Edits to a minibinder against a nuclear transport factor 2 family protein

The target was a nuclear transport factor 2 family protein from Ohtaekwangia sp., possibly a single domain of it.

Target sequence: MKQLLVFCILLLCCCAQKPETKQDQLTQQEVESIVDRYDQAWNNKDTLQVNELLGPDYIYFNSEGGLSTRMESLQFLGDTSFVILNARRSEVETKISGNVAVVSSHWKGELVWKGDSIHDNQRCGQVYMKRDGKIQLISEHCIAIKELKR

Starting binder sequence: NEERERKKEILRLKLESNKRFFDDYLEDYKEAAAEGDSPEIQKRKAEYRDEMEQSLENIAQIRKQLEALQ

The two are predicted to dock like this:
Amino acid sequence: MKQLLVFCILLLCCCAQKPETKQDQLTQQEVESIVDRYDQAWNNKDTLQVNELLGPDYIYFNSEGGLSTRMESLQFLGDTSFVILNARRSEVETKISGNVAVVSSHWKGELVWKGDSIHDNQRCGQVYMKRDGKIQLISEHCIAIKELKR
Amino acid sequence: NEERERKKEILRLKLESNKRFFDDYLEDYKEAAAEGDSPEIQKRKAEYRDEMEQSLENIAQIRKQLEALQ
Repeated sequence: MKQLLVFCILLLCCCAQKPETKQDQLTQQEVESIVDRYDQAWNNKDTLQVNELLGPDYIYFNSEGGLSTRMESLQFLGDTSFVILNARRSEVETKISGNVAVVSSHWKGELVWKGDSIHDNQRCGQVYMKRDGKIQLISEHCIAIKELKR
Repeated sequence: NEERERKKEILRLKLESNKRFFDDYLEDYKEAAAEGDSPEIQKRKAEYRDEMEQSLENIAQIRKQLEALQ
């Protein structure tokens, strides 16, 4: 036991650096999965699941330059005056750097808010982070796509 | 009875939304087809076709739900 531990320490010293192969490295499949889980939770207005998927300091940047906090986003999702009629995420592309992923996508939504119809056509960026084996959305921003041919 | 009519109204709005999504993706498909046939264009066309199919499946399900509420 003690002799084996001494040999293991010496071998690690010879390598100069331990690899950063902790469980917090993201994979393409993990990111694709979390994007789908987030969309399913949001589109079903599952506030409990969305609450688990949002990071503690989550911020949403809307297409008009406003901000929504984590709490404001959950309150909005849970508001019975908010109805999701249809939503699709397409053109999903992912860039991974260690435990962080930036996801770009095209999002189309048709919604009702306090009786008003909302038609969103947006380029969105989402930032996901893996910490202690848990993947959460830590920020999102969406830019309106100008309708030139529709 | 009021709740049933509210449900039917929401379903009709969802139905019309899926019809619009179908038309939008059809136009995207046509635009991509007009750009050429590179592998990137073929991937986009396949995605737009999948979205059109999803919209048709949603329409069929919504119509079934509306029929059940008659």

All structures and binding outcomes here came from prediction, and none was measured.

Round 1 changed binder asparagine 18 to methionine and glutamine 54 to glutamate, and the pair was predicted to weaken binding greatly. Asn18, on the first helix, had hydrogen-bonded to target Asn86 and Arg88, while Gln54, on the second, only grazed Arg88. The variant could not be placed reliably on the target. Methionine cannot replace an amide's hydrogen bonds, a plausible cause, though neither edit was tested alone.

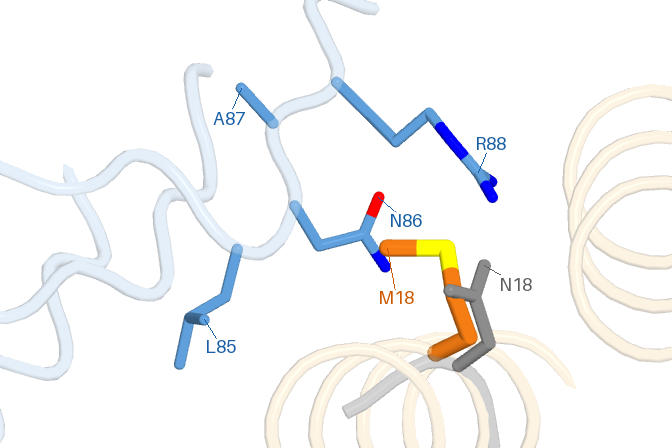
Asparagine 18 to methionine, laid onto the earlier pose near target Asn86 and Arg88, with the old side chain gray, the new one orange and target residues blue. Each close-up shows one of several predicted models, with close polar atoms joined by dashes; the description keeps to bonds found in a majority of the models.

In round 2, isoleucine 10 to lysine with glutamate 47 to lysine also scored far below the parent sequence, still the starting design. Binder Ile10 had lain at the fringe of target Val83 and Leu85, and Glu47 had rested on target Ser90 and hydrogen-bonded to the Glu91 backbone. No dependable pose emerged, so the loss could not be traced to either lysine.

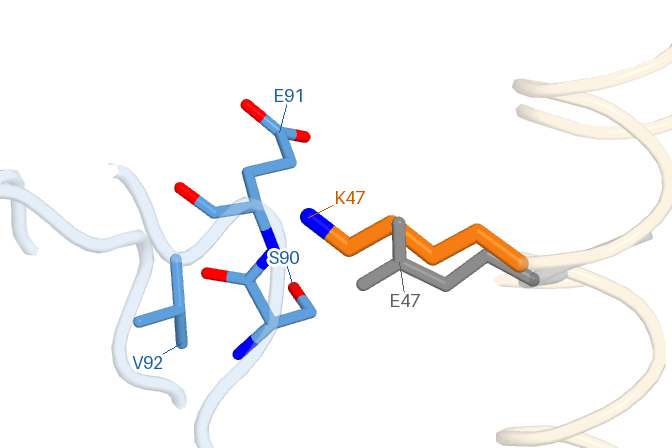
Glutamate 47 to lysine, laid onto the earlier pose beside target Ser90, Glu91 and Val92.

Round 3, arginine 20 to glutamate, gave a large predicted loss. Binder Arg20 had formed a salt bridge with target Glu110, and the edit put two negative charges close together instead. The bridge from binder Asp24 to target Lys108 also disappeared. Turning attraction into repulsion probably unsettled this stretch of the first helix.

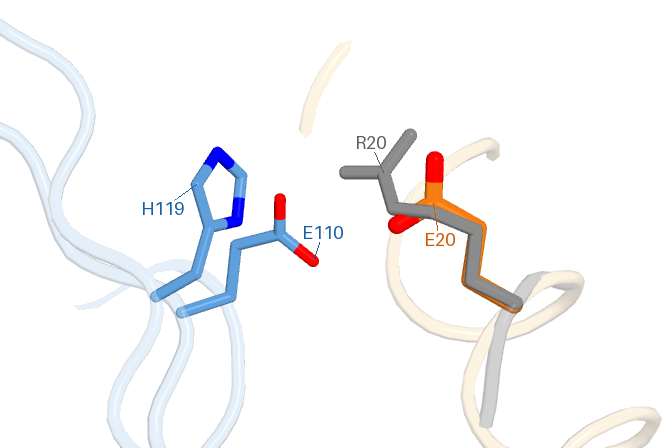
Arginine 20 to glutamate, with target Glu110 and His119.

Round 4, glutamate 47 to tryptophan, was predicted to strengthen binding. The indole gave up the hydrogen bond to the target's Glu91 backbone but lay across Ser90, Glu91 and Val92, where a strand runs into a loop. Binder Phe21, Tyr48 and Glu51 gained packing against target Gly109, Glu91 and Ser90 respectively, although Asn18 lost its bond to Arg88. Broader coverage and the removal of an acid near Glu91 may both have helped. This variant became the parent sequence.

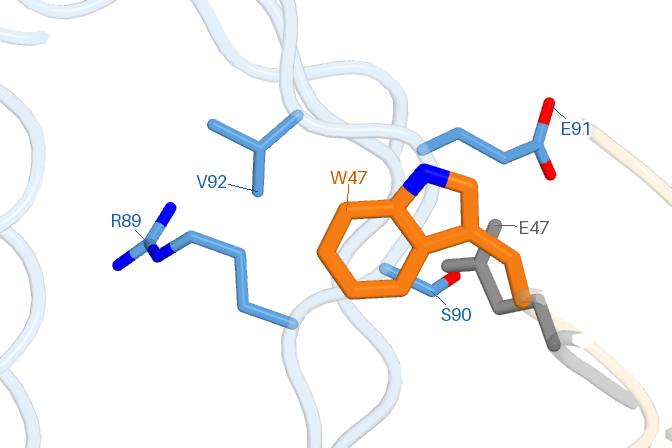
Glutamate 47 to tryptophan, with target Arg89, Ser90, Glu91 and Val92.

Arginine 20 to glutamine, in round 5, was computed to be unfavorable. The neutral amide made no lasting contact in place of the salt bridge to target Glu110, and binder Ser17 lost its hydrogen bond to the same residue. Renewed contacts from binder Asn18 and Tyr25 to target Arg88 did not make up the difference.

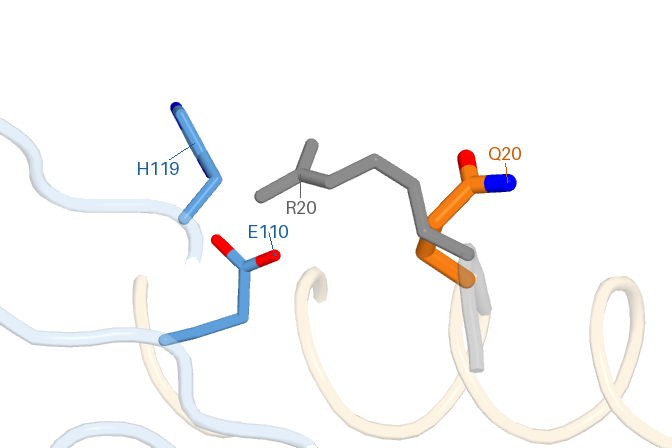
Arginine 20 to glutamine, beside target Glu110 and His119.

Round 6 tried arginine 20 to threonine, which likewise scored below the parent sequence. The short side chain did not engage the target, and binder Ser17 again let go of target Glu110. Together, the substitutions at position 20 suggested that a long, positive side chain mattered there: neutral residues forfeited the bridge, and an acid added repulsion.

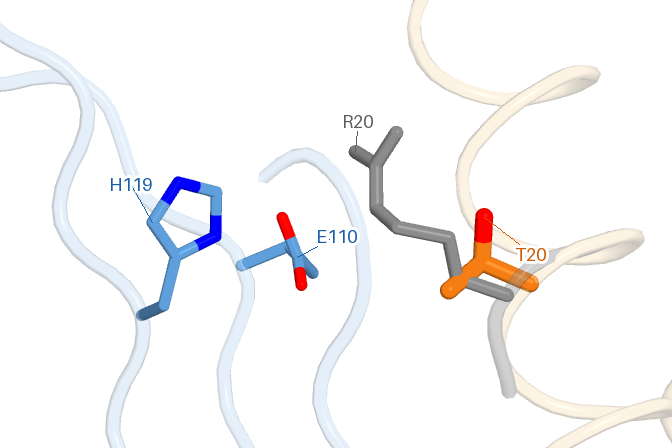
Arginine 20 to threonine, near target Glu110 and His119.

Round 7 combined phenylalanine 21 to aspartate with glutamate 35 to phenylalanine, for a large predicted loss. Binder Phe21 had covered target Asn86, Arg88, Lys108, Gly109 and Glu110, spanning neighboring strands, whereas Glu35 had no regular contact. The variant's placement was uncertain. Replacing a central ring with a small acid seemed the likelier cause, but the edits were not separated.

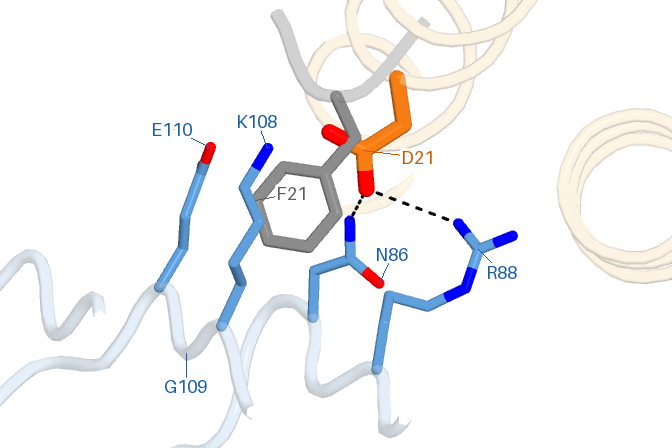
Phenylalanine 21 to aspartate, with target Asn86, Arg88, Lys108, Gly109 and Glu110.

In round 8, leucine 13 to valine and aspartate 28 to serine were together computed to be strongly unfavorable. Binder Val13 still packed against target Leu85, as leucine had, and position 28 had no persistent contact in either the parent sequence or the variant. The contacts did not explain the loss. Both new residues favor helices less than many others do, but an effect on the fold remained conjecture.

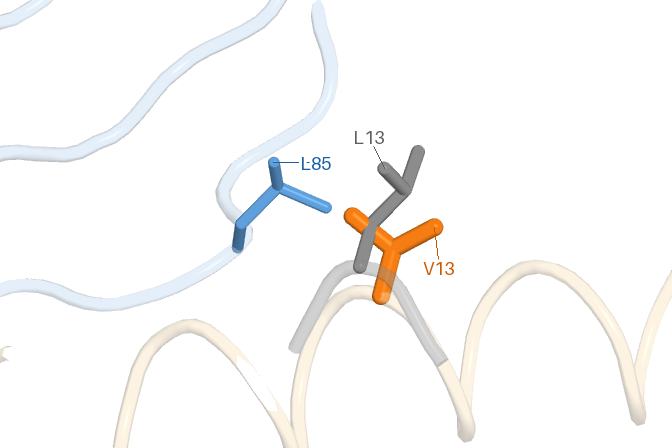
Leucine 13 to valine, next to target Leu85.

Round 9 paired phenylalanine 22 to tyrosine with aspartate 50 to proline and produced a predicted gain. Neither position held a contact with the target before or after. Elsewhere, binder Ser17 gained a hydrogen bond to target Asn86, Asn18 regained one to Arg88, and Tyr25 packed against Arg88. Phe21 lost touch with target Gly109, and Trp47 with Ser90 and Val92. The effect was presumably indirect, perhaps a change in how the helices sat, since proline can bend a helix. Neither edit could be credited alone, and both joined Trp47 in the new parent sequence.

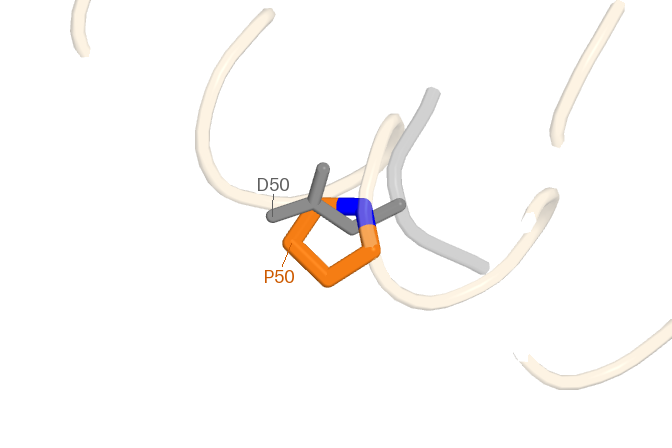
Aspartate 50 to proline, with no target residue close enough to draw.

Round 10, serine 17 to leucine with glutamate 51 to aspartate, was predicted to weaken binding sharply. Binder Ser17 had hydrogen-bonded to target Asn86 and Glu110. Glu51 had packed against target Arg88 and Ser90, holding Arg88 through a salt bridge and a backbone hydrogen bond. The variant had no trustworthy pose. Leucine may have crowded a tight polar site, and aspartate has less reach than glutamate, but their shares of the loss were unknown.

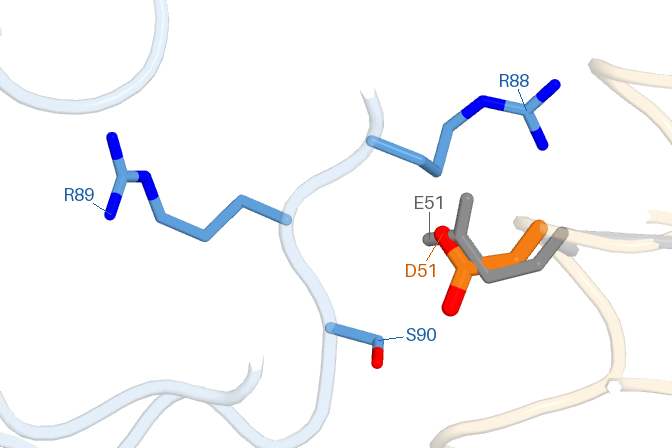
Glutamate 51 to aspartate, laid onto the earlier pose by target Arg88, Arg89 and Ser90.

Isoleucine 41 to alanine, in round 11, left predicted binding essentially unchanged. This position on the binder's second helix made no sustained target contact with either side chain, so its bulk appeared dispensable. The edit was not kept.

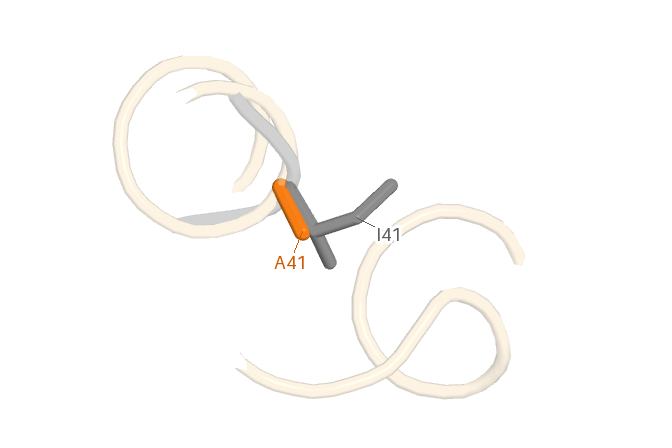
Isoleucine 41 to alanine, with no target residue within drawing range.

Round 12 tried lysine 8 to isoleucine together with isoleucine 41 to alanine, and scored about level with the parent sequence. Binder position 8, early in the first helix, also stayed clear of the target, which probably explained why losing its charge mattered little. Neither edit was carried forward.

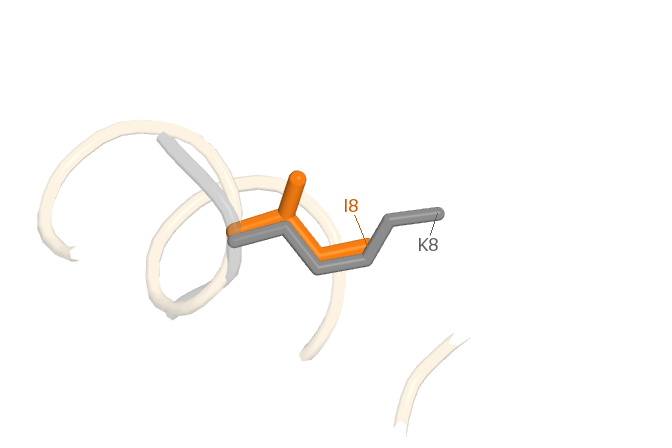
Lysine 8 to isoleucine, with no target residue near enough to show.

In round 13, phenylalanine 21 to tyrosine with glutamate 51 to glycine was computed to be unfavorable. Binder Tyr21 kept the ring's packing, also reached target Ala87, and hydrogen-bonded to the backbone of Lys108 and Gly109. Gly51, however, only brushed target Arg88, which also lost its contacts with binder Asn18, Gln54 and Ser55. New hydrogen bonds thus did not guarantee a predicted gain, and this round alone could not say which edit was responsible.

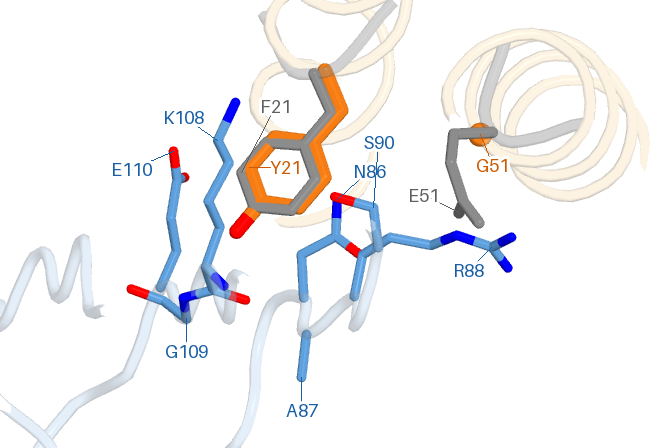
Phenylalanine 21 to tyrosine and glutamate 51 to glycine, with target residues including Arg88, Ser90, Lys108 and Gly109.

Round 14, leucine 13 to glycine with glutamate 51 to lysine, scored far below the parent sequence. The binder shifted on the target: Gly13 scarcely reached target Leu85, and Lys51 paired with target Asp36 instead of Arg88. Some new packing formed, but binder Ser17, Asn18 and Asp24 lost their links to target Asn86, Arg88 and Lys108 respectively. Either lost hydrophobic contact or repulsion from Arg88 could have driven the move.

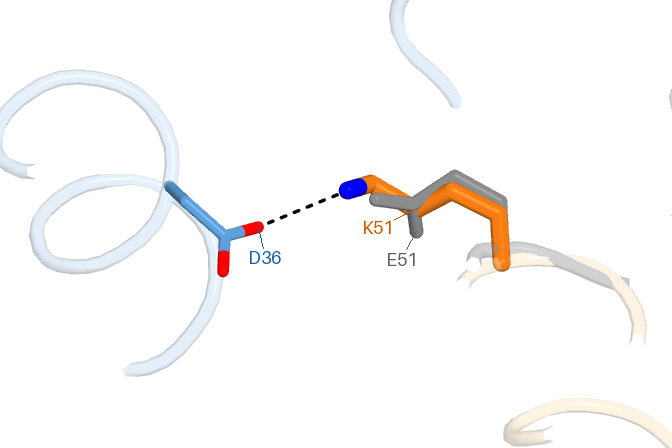
Glutamate 51 to lysine, with the old binder laid onto the new pose near target Asp36.

Round 15 tested lysine 8 to isoleucine alone, with no appreciable change in predicted binding. As in round 12, neither side chain engaged the target, and the parent sequence stayed as it was.

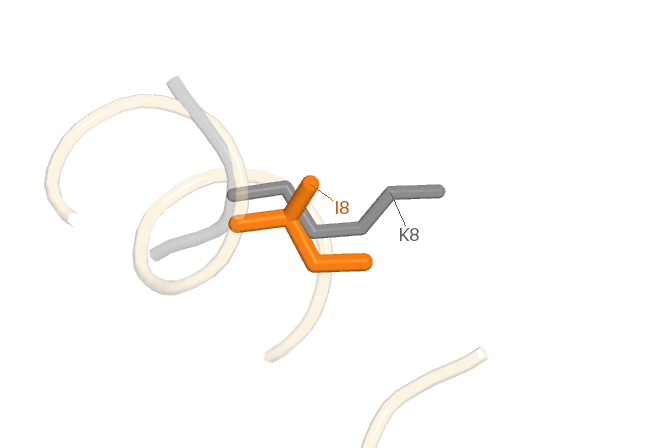
Lysine 8 to isoleucine, too far from the target for any of its residues to be drawn.

Round 16 combined isoleucine 41 to alanine with glutamate 51 to glycine and was computed to be roughly neutral. Binder Ala41 remained out of contact, while Gly51 gave up the salt bridge and hardly touched target Arg88. Binder Asn18 and Gln54 lost Arg88 too, and Ser17 lost target Asn86. Despite its contacts, Glu51 therefore appeared dispensable. That pointed toward Tyr21, alone or combined with Gly51, as the cause of the loss in round 13. These edits were not kept.

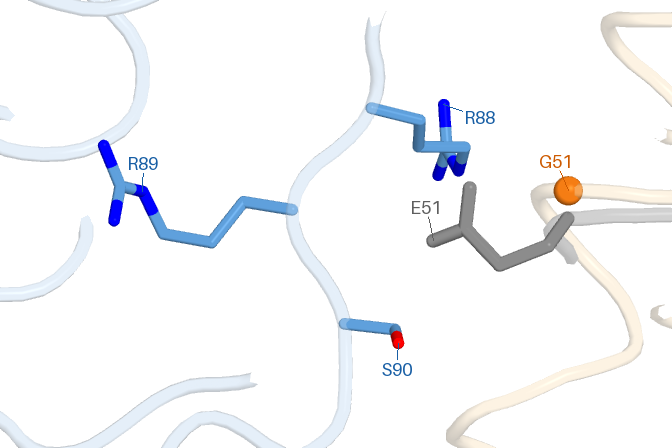
Glutamate 51 to glycine, beside target Arg88, Arg89 and Ser90.

Glutamate 51 to lysine on its own, in round 17, brought a large predicted loss. The pose shifted again, with binder Lys51 bridging to target Asp36 and binder Asp28 pairing with Arg88. The links from binder Ser17, Asn18 and Asp24 broke as in round 14, so this edit was enough to cause such a loss without Gly13. Since glycine had been tolerated, the likely problem was a positive charge facing Arg88 more than the missing glutamate.

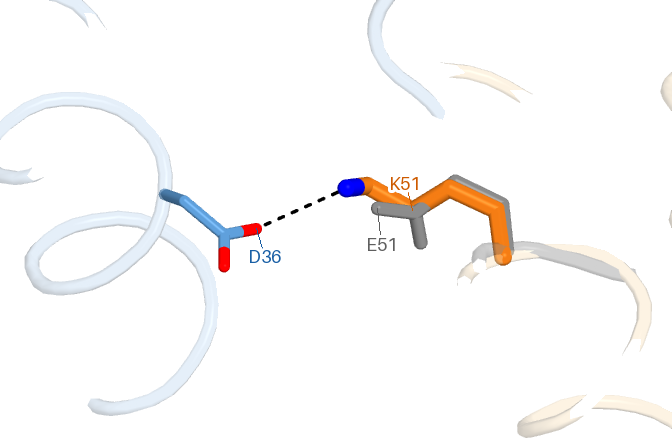
Glutamate 51 to lysine, shown by target Asp36 with the old binder laid onto the new pose.

Round 18 changed lysine 43 to glutamate and tyrosine 48 to asparagine, and was predicted to weaken binding substantially. Binder Lys43 had formed a salt bridge with target Glu93, and Tyr48 had packed against and hydrogen-bonded to target Glu91. Neither replacement held a contact, and Phe21 regaining target Gly109 did not compensate. An acid and a short amide probably suited this acidic patch poorly, though their effects were not separated.

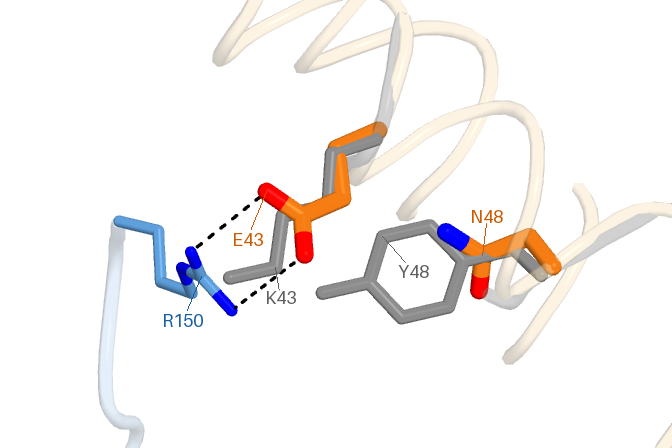
Lysine 43 to glutamate and tyrosine 48 to asparagine, with the old binder laid onto the new pose and target Arg150 drawn.

The best design overall came from round 9 and carried glutamate 47 to tryptophan, phenylalanine 22 to tyrosine and aspartate 50 to proline. It scored above the starting design, and its interface was predicted with confidence.

Final binder sequence: NEERERKKEILRLKLESNKRFYDDYLEDYKEAAAEGDSPEIQKRKAWYRPEMEQSLENIAQIRKQLEALQ

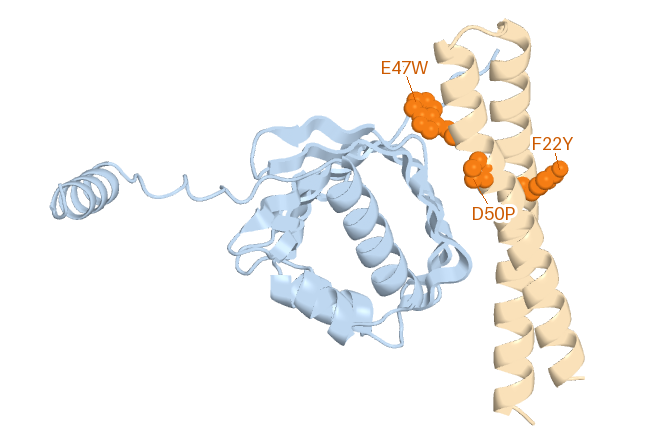
The final complex, with the target pale blue, the binder pale orange and side chains that differ from the start as orange spheres.

On the first helix, the predictions favored a long, positive side chain at binder position 20, facing target Glu110. They also favored keeping phenylalanine at 21 across target Asn86, Arg88, Lys108 and Glu110, small polar Ser17 and Asn18 for hydrogen bonds to that surface, and Leu13 against target Leu85, although those positions were only edited in pairs. Binder Asp24 bridged to target Lys108 but was never edited.

On the second helix, the predictions favored a large aromatic residue at binder position 47, where tryptophan finally rested on target Glu91 and Glu93. Paired evidence supported keeping Lys43 and Tyr48 at the same acidic patch, and Tyr22 with Pro50 outside the interface. Position 51, opposite target Arg88, accepted glutamate or glycine, and positions 8 and 41 tolerated the substitutions tried. The clearest things to avoid, by these predictions, were losing the positive charge at 20 and placing like charges together, whether an acid beside target Glu110 or a lysine beside target Arg88.